# Nanobody mutations against YerC/YecD

The surface this nanobody covers is built from helices and loops, with a mix of aromatic, aliphatic and charged side chains. It belongs to the TrpR-related protein YerC/YecD from unclassified Bacillota. All structures and binding effects here, however plausible, are computed rather than measured.

Target: MDDKYLMLYEAFLTCESQDEIRVFLEDVCTYKEIEAMADRLWVARLLSAGYTYEHIEKMTSISSATISRVNRCLIKGNGGYRNVLEKSGTK

Starting nanobody: QVQLQESGGGLVQAGGSLRLSCAASGSLASFPIVGWYRQAPGKQRELVAAILNDGFKYYANSVKGRFTISRDNAANTVYLQMNSLKPEDTAVYYCNVNRPLPGGRIEEYWGQGTQVTVSS

Modelled complex:
Amino acid sequence: MDDKYLMLYEAFLTCESQDEIRVFLEDVCTYKEIEAMADRLWVARLLSAGYTYEHIEKMTSISSATISRVNRCLIKGNGGYRNVLEKSGTK
Amino acid sequence: QVQLQESGGGLVQAGGSLRLSCAASGSLASFPIVGWYRQAPGKQRELVAAILNDGFKYYANSVKGRFTISRDNAANTVYLQMNSLKPEDTAVYYCNVNRPLPGGRIEEYWGQGTQVTVSS
Repeated sequence: MDDKYLMLYEAFLTCESQDEIRVFLEDVCTYKEIEAMADRLWVARLLSAGYTYEHIEKMTSISSATISRVNRCLIKGNGGYRNVLEKSGTK
Repeated sequence: QVQLQESGGGLVQAGGSLRLSCAASGSLASFPIVGWYRQAPGKQRELVAAILNDGFKYYANSVKGRFTISRDNAANTVYLQMNSLKPEDTAVYYCNVNRPLPGGRIEEYWGQGTQVTVSS
């Protein structure tokens, strides 16, 4: 097993604030990679609220391919979107 | 039926600020998404910012760090604070509420729009 993935997960657990997560992501990822992750989370929230692919695509201009992939993860994934959305829903 | 009324638009110099308001005739709490769109002449209407019922916020990349969406549940009003305005922000700004209905349909309402003009 490749421990580099475990090291990545532990690095996120070390971050104690949004600002620490932001600067870590800015060092590790390109701007486009961060934007793609944010878009996918946005799509996941819209899908969970009951919006259709067509409405999400019109609203956001995010591709139907991205929307479909996010939906598959919501329905048959590992629960990552669902867990984060439940915990972060009280802003 | 929900009616939406935008206000706060106008003419402003580049670098200036405006605060848009959208007053709703009904409860905004029943709509999972409330948002601001804009449409410049000859262009498609685009989402500028959205706020969900739980306060989660989304911004178009072109306005991040300059615009702030907020809502006042007691007043049934949503706001868009626009700072550091650029000529490229010139558009008619529209308030929108929407919610999903059974059968994959969407119930959606738009305001009439408010003009924002940013001079160079």

Numbering is sequential along each chain. Mutations are always in the binder, and each variant is compared with the parent sequence, the best design so far.

## A50P, P100A, G104F

Q: Is combining A50P, P100A and G104F predicted to be harmful or helpful?

A: Harmful, apparently. Neither the starting design nor this CDR2 and CDR3 variant settles into a reliable pose, so contacts cannot explain the loss.

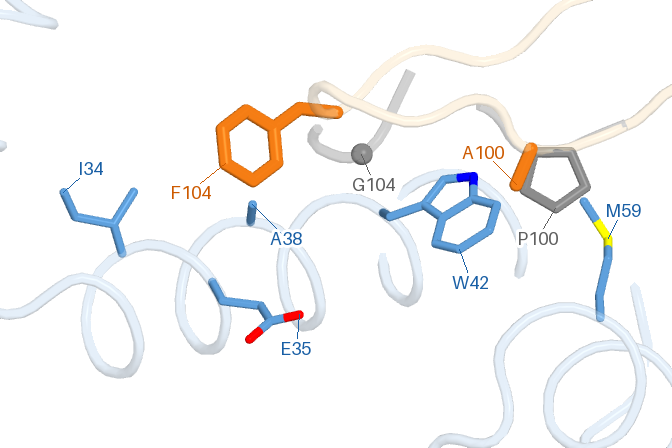
P100A and G104F near target W42 and M59, with the old binder overlaid on the new pose (old side chains gray, new orange, target blue). The close-ups each come from a single predicted structure, whose polar contacts are dashed; a bond that most other predictions lack is treated as absent in the text.

## F56Y

Q: Is the F56Y variant expected to bind the target worse?

A: No, about equally. Adding a hydroxyl to this CDR2 ring leaves the binder's placement uncertain, and the parent sequence stays.

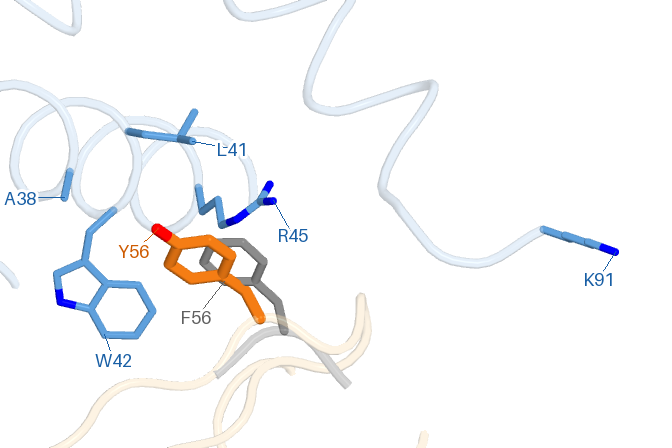
F56Y near target W42 and R45.

## I33V, N53D, I106L

Q: If the binder carried I33V, N53D and I106L, would its predicted binding get stronger?

A: Yes, it would, and a credible pose emerges. V33 in CDR1 packs against target Y51 and hydrogen-bonds to it through the backbone. L106 in CDR3 lies against target Y51 and H55, while D53 in CDR2 has no stable partner. All three are carried forward, sharing the credit.

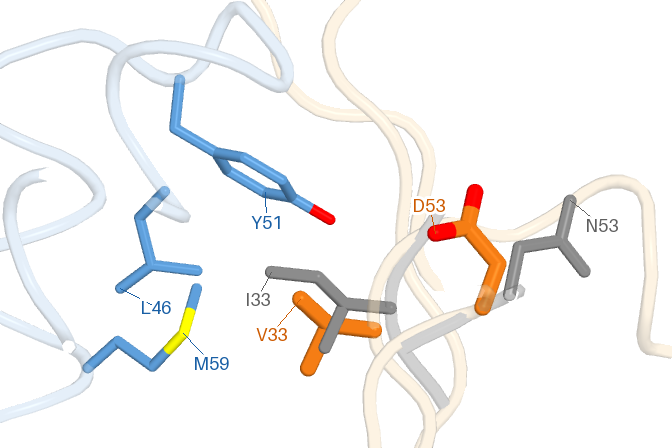
I33V and N53D with target L46, Y51 and M59.

## D54E, F56K, L106Q

Q: Can D54E, F56K and L106Q be regarded as beneficial for modelled engagement?

A: No, they are severely detrimental, and the pose becomes unreliable. In the parent sequence, D54 forms a salt bridge with target R45, F56 rests on target W42 and R45, and L106 on target Y51 and H55. Making two hydrophobic contacts polar probably contributes.

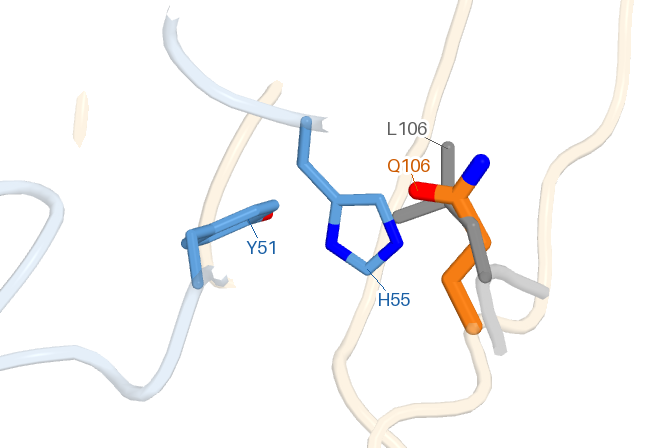
L106Q overlaid on the earlier pose, beside target Y51 and H55.

## P32I

Q: Is predicted binding preserved in the P32I variant?

A: Preserved and improved. Both side chains at this CDR1 position contact target Y51, but isoleucine may fit better or free the backbone. Binder D53 gains a salt bridge with target R45, as binder F56 leaves that arginine. P32I joins the parent sequence.

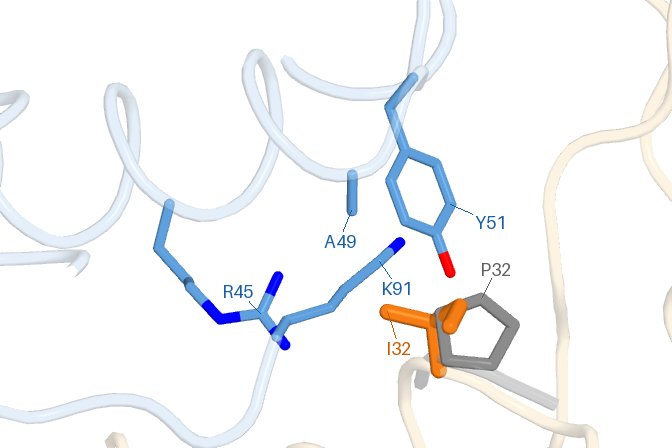
P32I with target R45, A49 and Y51.

## S30A, K57T

Q: Is pairing S30A with K57T harmful or helpful in the model?

A: Neither, apparently. Position 30 in CDR1 and position 57 in CDR2 make no lasting target contact before or after. The parent sequence stays.

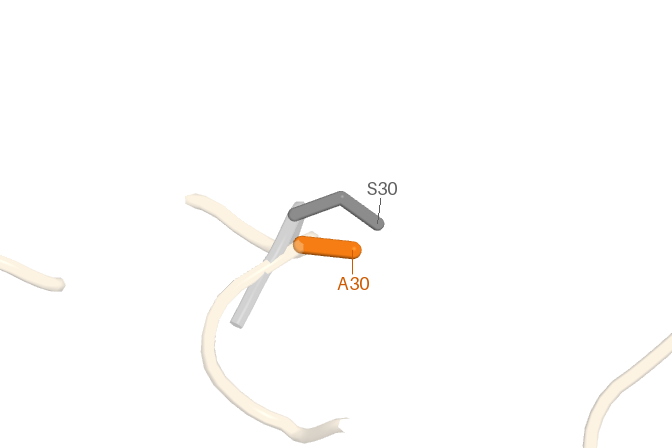
S30A, with no target residue close enough to draw.

## A50Y, K57T, Y58N

Q: Is the A50Y, K57T, Y58N variant expected to bind worse?

A: Yes, worse. In CDR2, Y50 gains packing and a hydrogen bond with target W42, N58 still touches that ring, and T57 stays free. However, binder L47 loses target W42, binder N61 its hydrogen bond to target E35, and binder D53 its salt bridge. These losses may outweigh the gains.

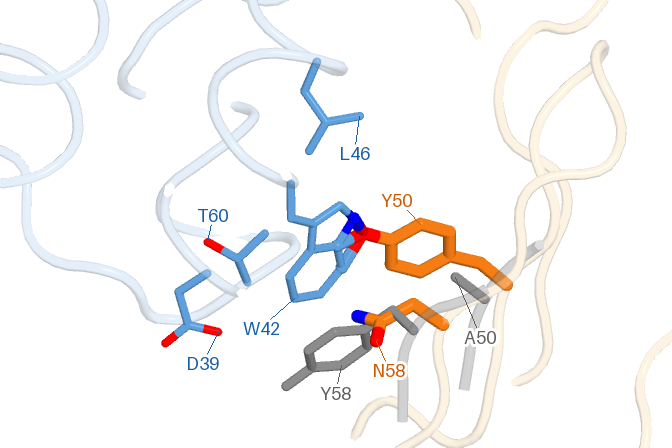
A50Y and Y58N around target W42.

## I32K, D53N, L106I

Q: With I32K, D53N and L106I, would modelled binding get stronger?

A: No, it would weaken instead. K32 and I106 retain their predecessors' target partners, but neutral N53 cannot form the salt bridge with target R45. Binder G104 also loses a backbone hydrogen bond to target H55. Either loss could matter.

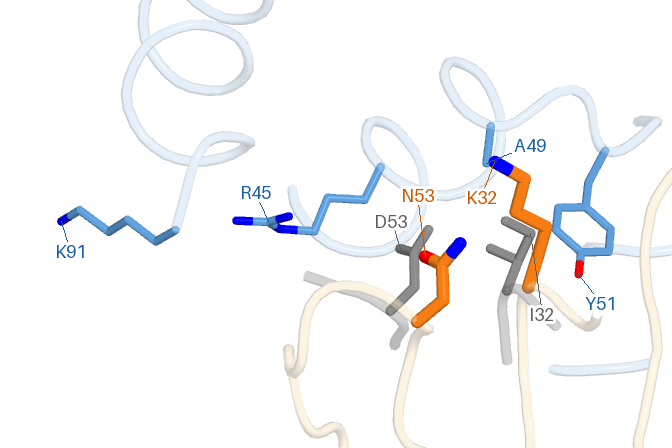
I32K and D53N with target R45, A49 and Y51.

## A50Y, F56Y

Q: Can A50Y with F56Y be regarded as beneficial for predicted engagement?

A: No, the pair is detrimental. Y50 reaches target W42 and M59, hydrogen-bonding to the methionine's backbone, and Y56 stays on target W42. Yet binder L47 leaves that tryptophan, and binder N61 loses hydrogen bonds to target Y31 and E35, suggesting a cost to accommodating the larger side chains.

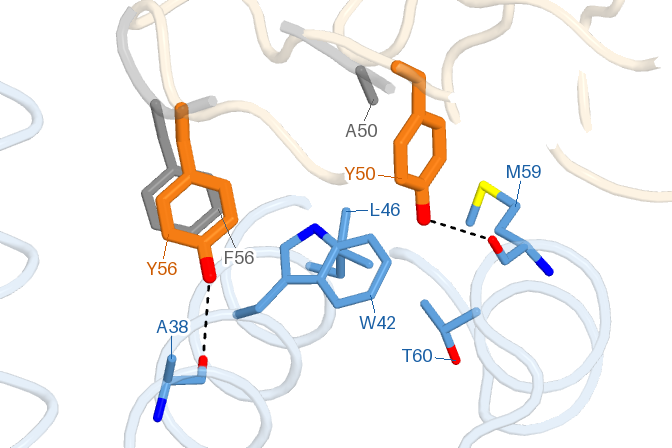
A50Y and F56Y with target W42, L46 and M59.

## D53I, R99S

Q: Is predicted binding preserved with D53I and R99S?

A: No, it is reduced. Position 99 in CDR3 only grazes target Y51 either way, whereas I53 gives up the salt bridge with target R45 and finds no replacement. The missing acid is the likelier cause.

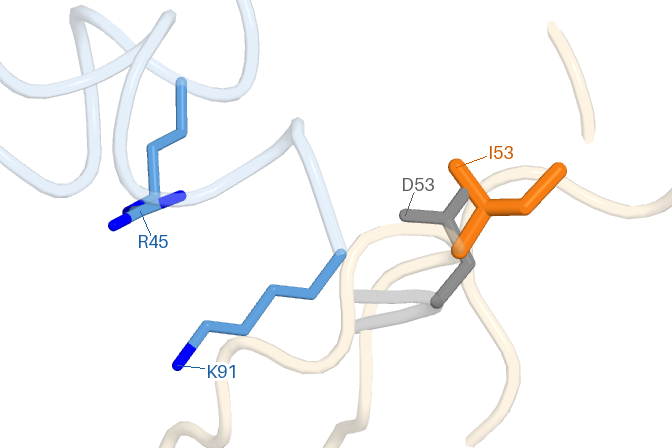
D53I near target R45 and K91.

## I32K, Y58N, L106I

Q: Is combining I32K, Y58N and L106I predicted to be harmful or helpful?

A: Harmful, apparently. Each position keeps its partners, and K32 adds target A49. The damage may be indirect: binder D53 loses its salt bridge, binder G104 its bond to target H55, and binder L47 its contact with target W42.

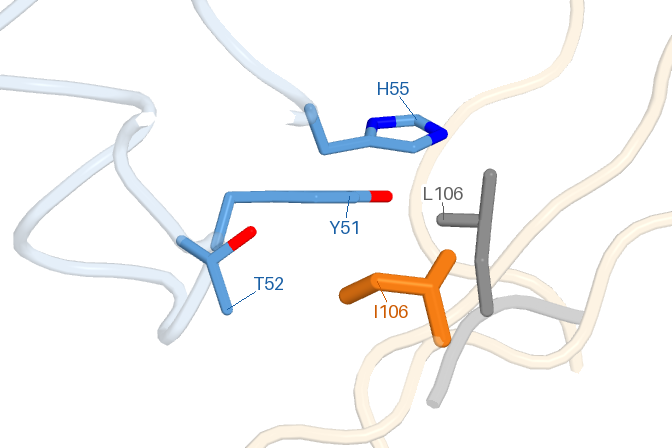
L106I beside target Y51, T52 and H55.

## L52F, R99M, P100A

Q: Is the L52F, R99M, P100A variant expected to bind worse?

A: Yes, far worse, with no dependable pose. In the parent sequence, L52 in CDR2 leans on target R45, P100 fits against target G50 and Y51, and R99 is peripheral. Crowding by phenylalanine or loss of proline's rigidity could be responsible.

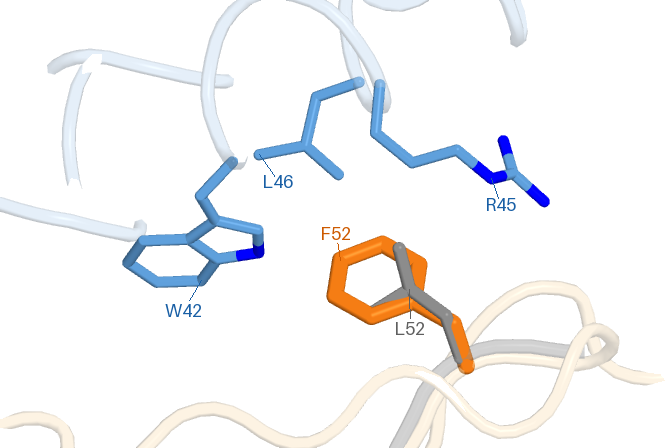
L52F overlaid on the earlier pose, near target W42, R45 and L46.

## D54L, K57T, Y58N

Q: If the binder carried D54L, K57T and Y58N, would predicted binding get stronger?

A: Yes, it would. L54 gives up a salt bridge with target R45 but still packs against it, perhaps affordably because binder D53 already pairs with that charge. T57 brushes target W42 and N58 remains on it. Binder A50 and L52 now reach that ring too, although binder L47 leaves it. All three mutations enter the parent sequence, with none individually credited.

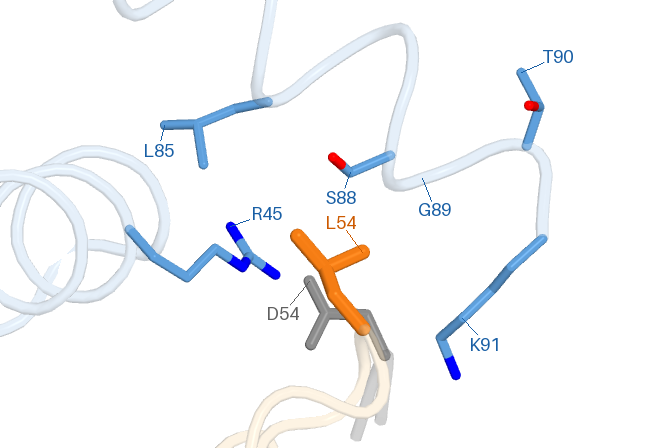
D54L near target R45, L85 and S88.

## S30A, A50Y

Q: Can S30A with A50Y be regarded as beneficial for modelled engagement?

A: No, the pair is detrimental. Position 30 remains out of contact. Y50 keeps alanine's contact with target W42 and adds packing and a backbone hydrogen bond at target M59. Possibly offsetting this, binder I32 loses target A49 and binder L54 loses target R45.

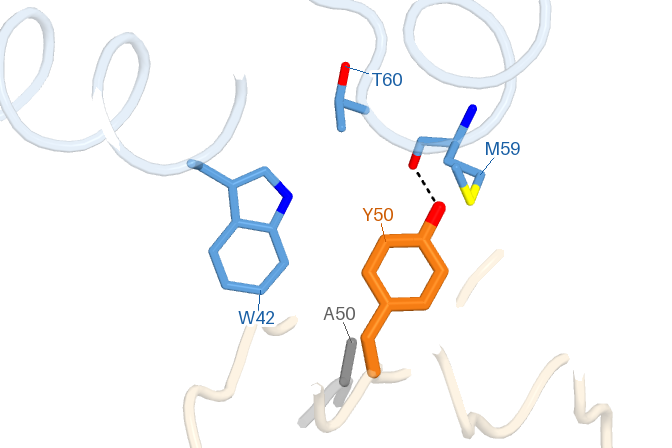
A50Y with target W42, M59 and T60.

## T57D, N98G, R99G

Q: Is predicted binding preserved with T57D, N98G and R99G?

A: No, it is greatly reduced, and no trustworthy pose remains. T57 and R99 make only glancing contacts in the parent sequence, but N98 in CDR3 hydrogen-bonds to target Y51. Removing that side chain and loosening the loop with adjacent glycines are plausible causes.

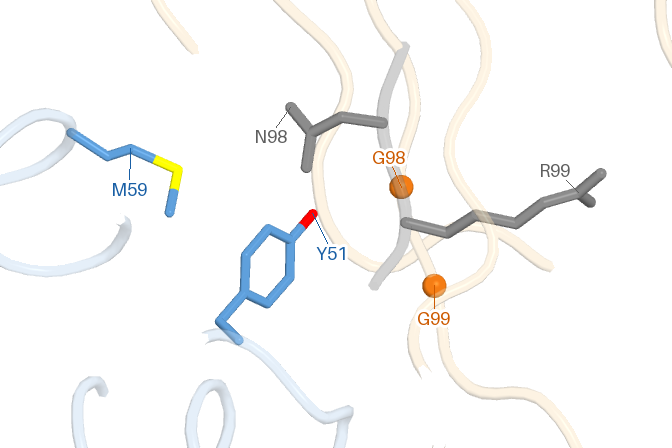
N98G and R99G near target Y51 and M59.

## A50Y

Q: Is A50Y alone predicted to be harmful or helpful?

A: Harmful, apparently. Tyrosine extends alanine's contact from target W42 to M59, without hydrogen bonds, and binder V33 also reaches that methionine. These added contacts do not explain the decline.

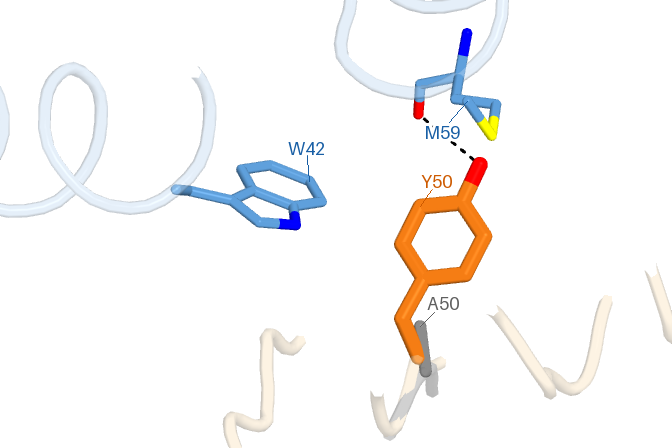
A50Y beside target W42 and M59.

## A50Y, G55R

Q: Is the A50Y, G55R variant expected to bind worse?

A: No, far better, and both mutations are kept. Y50 packs against target W42 and M59, hydrogen-bonding to both the tryptophan and the methionine's backbone. Binder L52 gains target L46 and binder P100 gains target A49, while binder L54 leaves target R45 and binder N98 loses its backbone hydrogen bond.

Since A50Y alone is unfavorable, adding G55R makes the difference. R55 only skims target S88, so replacing glycine may work by reshaping CDR2 and seating the tyrosine. G55R is untested by itself.

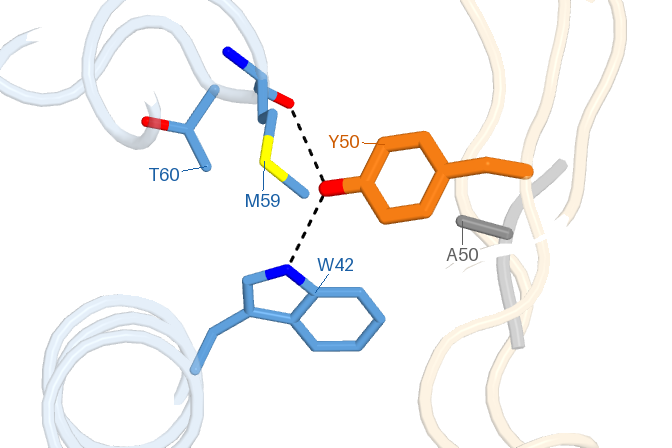
A50Y with target W42, M59 and T60.

## What this target wants

The A50Y, G55R variant is the best design overall, with a confidently modelled interface and far better predicted binding than the start.

Final nanobody: QVQLQESGGGLVQAGGSLRLSCAASGSLASFIVVGWYRQAPGKQRELVAYILDLRFTNYANSVKGRFTISRDNAANTVYLQMNSLKPEDTAVYYCNVNRPLPGGRLEEYWGQGTQVTVSS

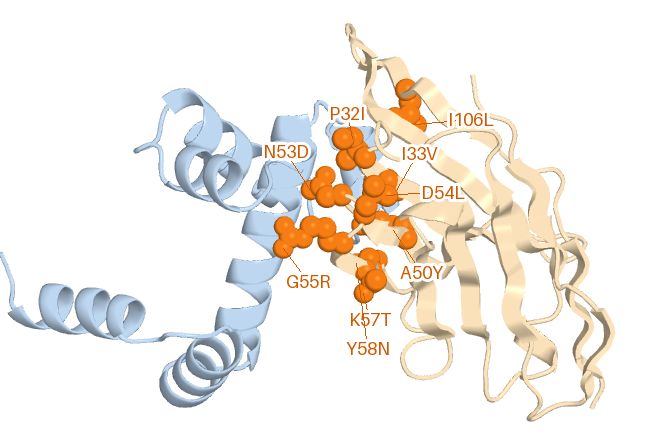
The final complex, target pale blue and binder pale orange, with side chains that differ from the start as orange spheres.

The predictions favor enclosing two target aromatics. Around target Y51, they favor aliphatic side chains at binder I32, V33 and L106, proline at 100, and a hydrogen-bonding asparagine at 98. Around target W42, they favor hydrophobic L52 and F56, with N58 alongside. Tyrosine at binder 50 spans target W42 and M59, but pays off only when accompanied by R55. For target R45, they favor an acid at binder 53, while 54 can be hydrophobic.

The predictions argue against neutralizing binder D53, making 56 and 106 polar, enlarging 52 while removing P100, or placing glycines at 98 and 99, although each warning comes from combined mutations. Extra contacts alone do not guarantee better predicted binding.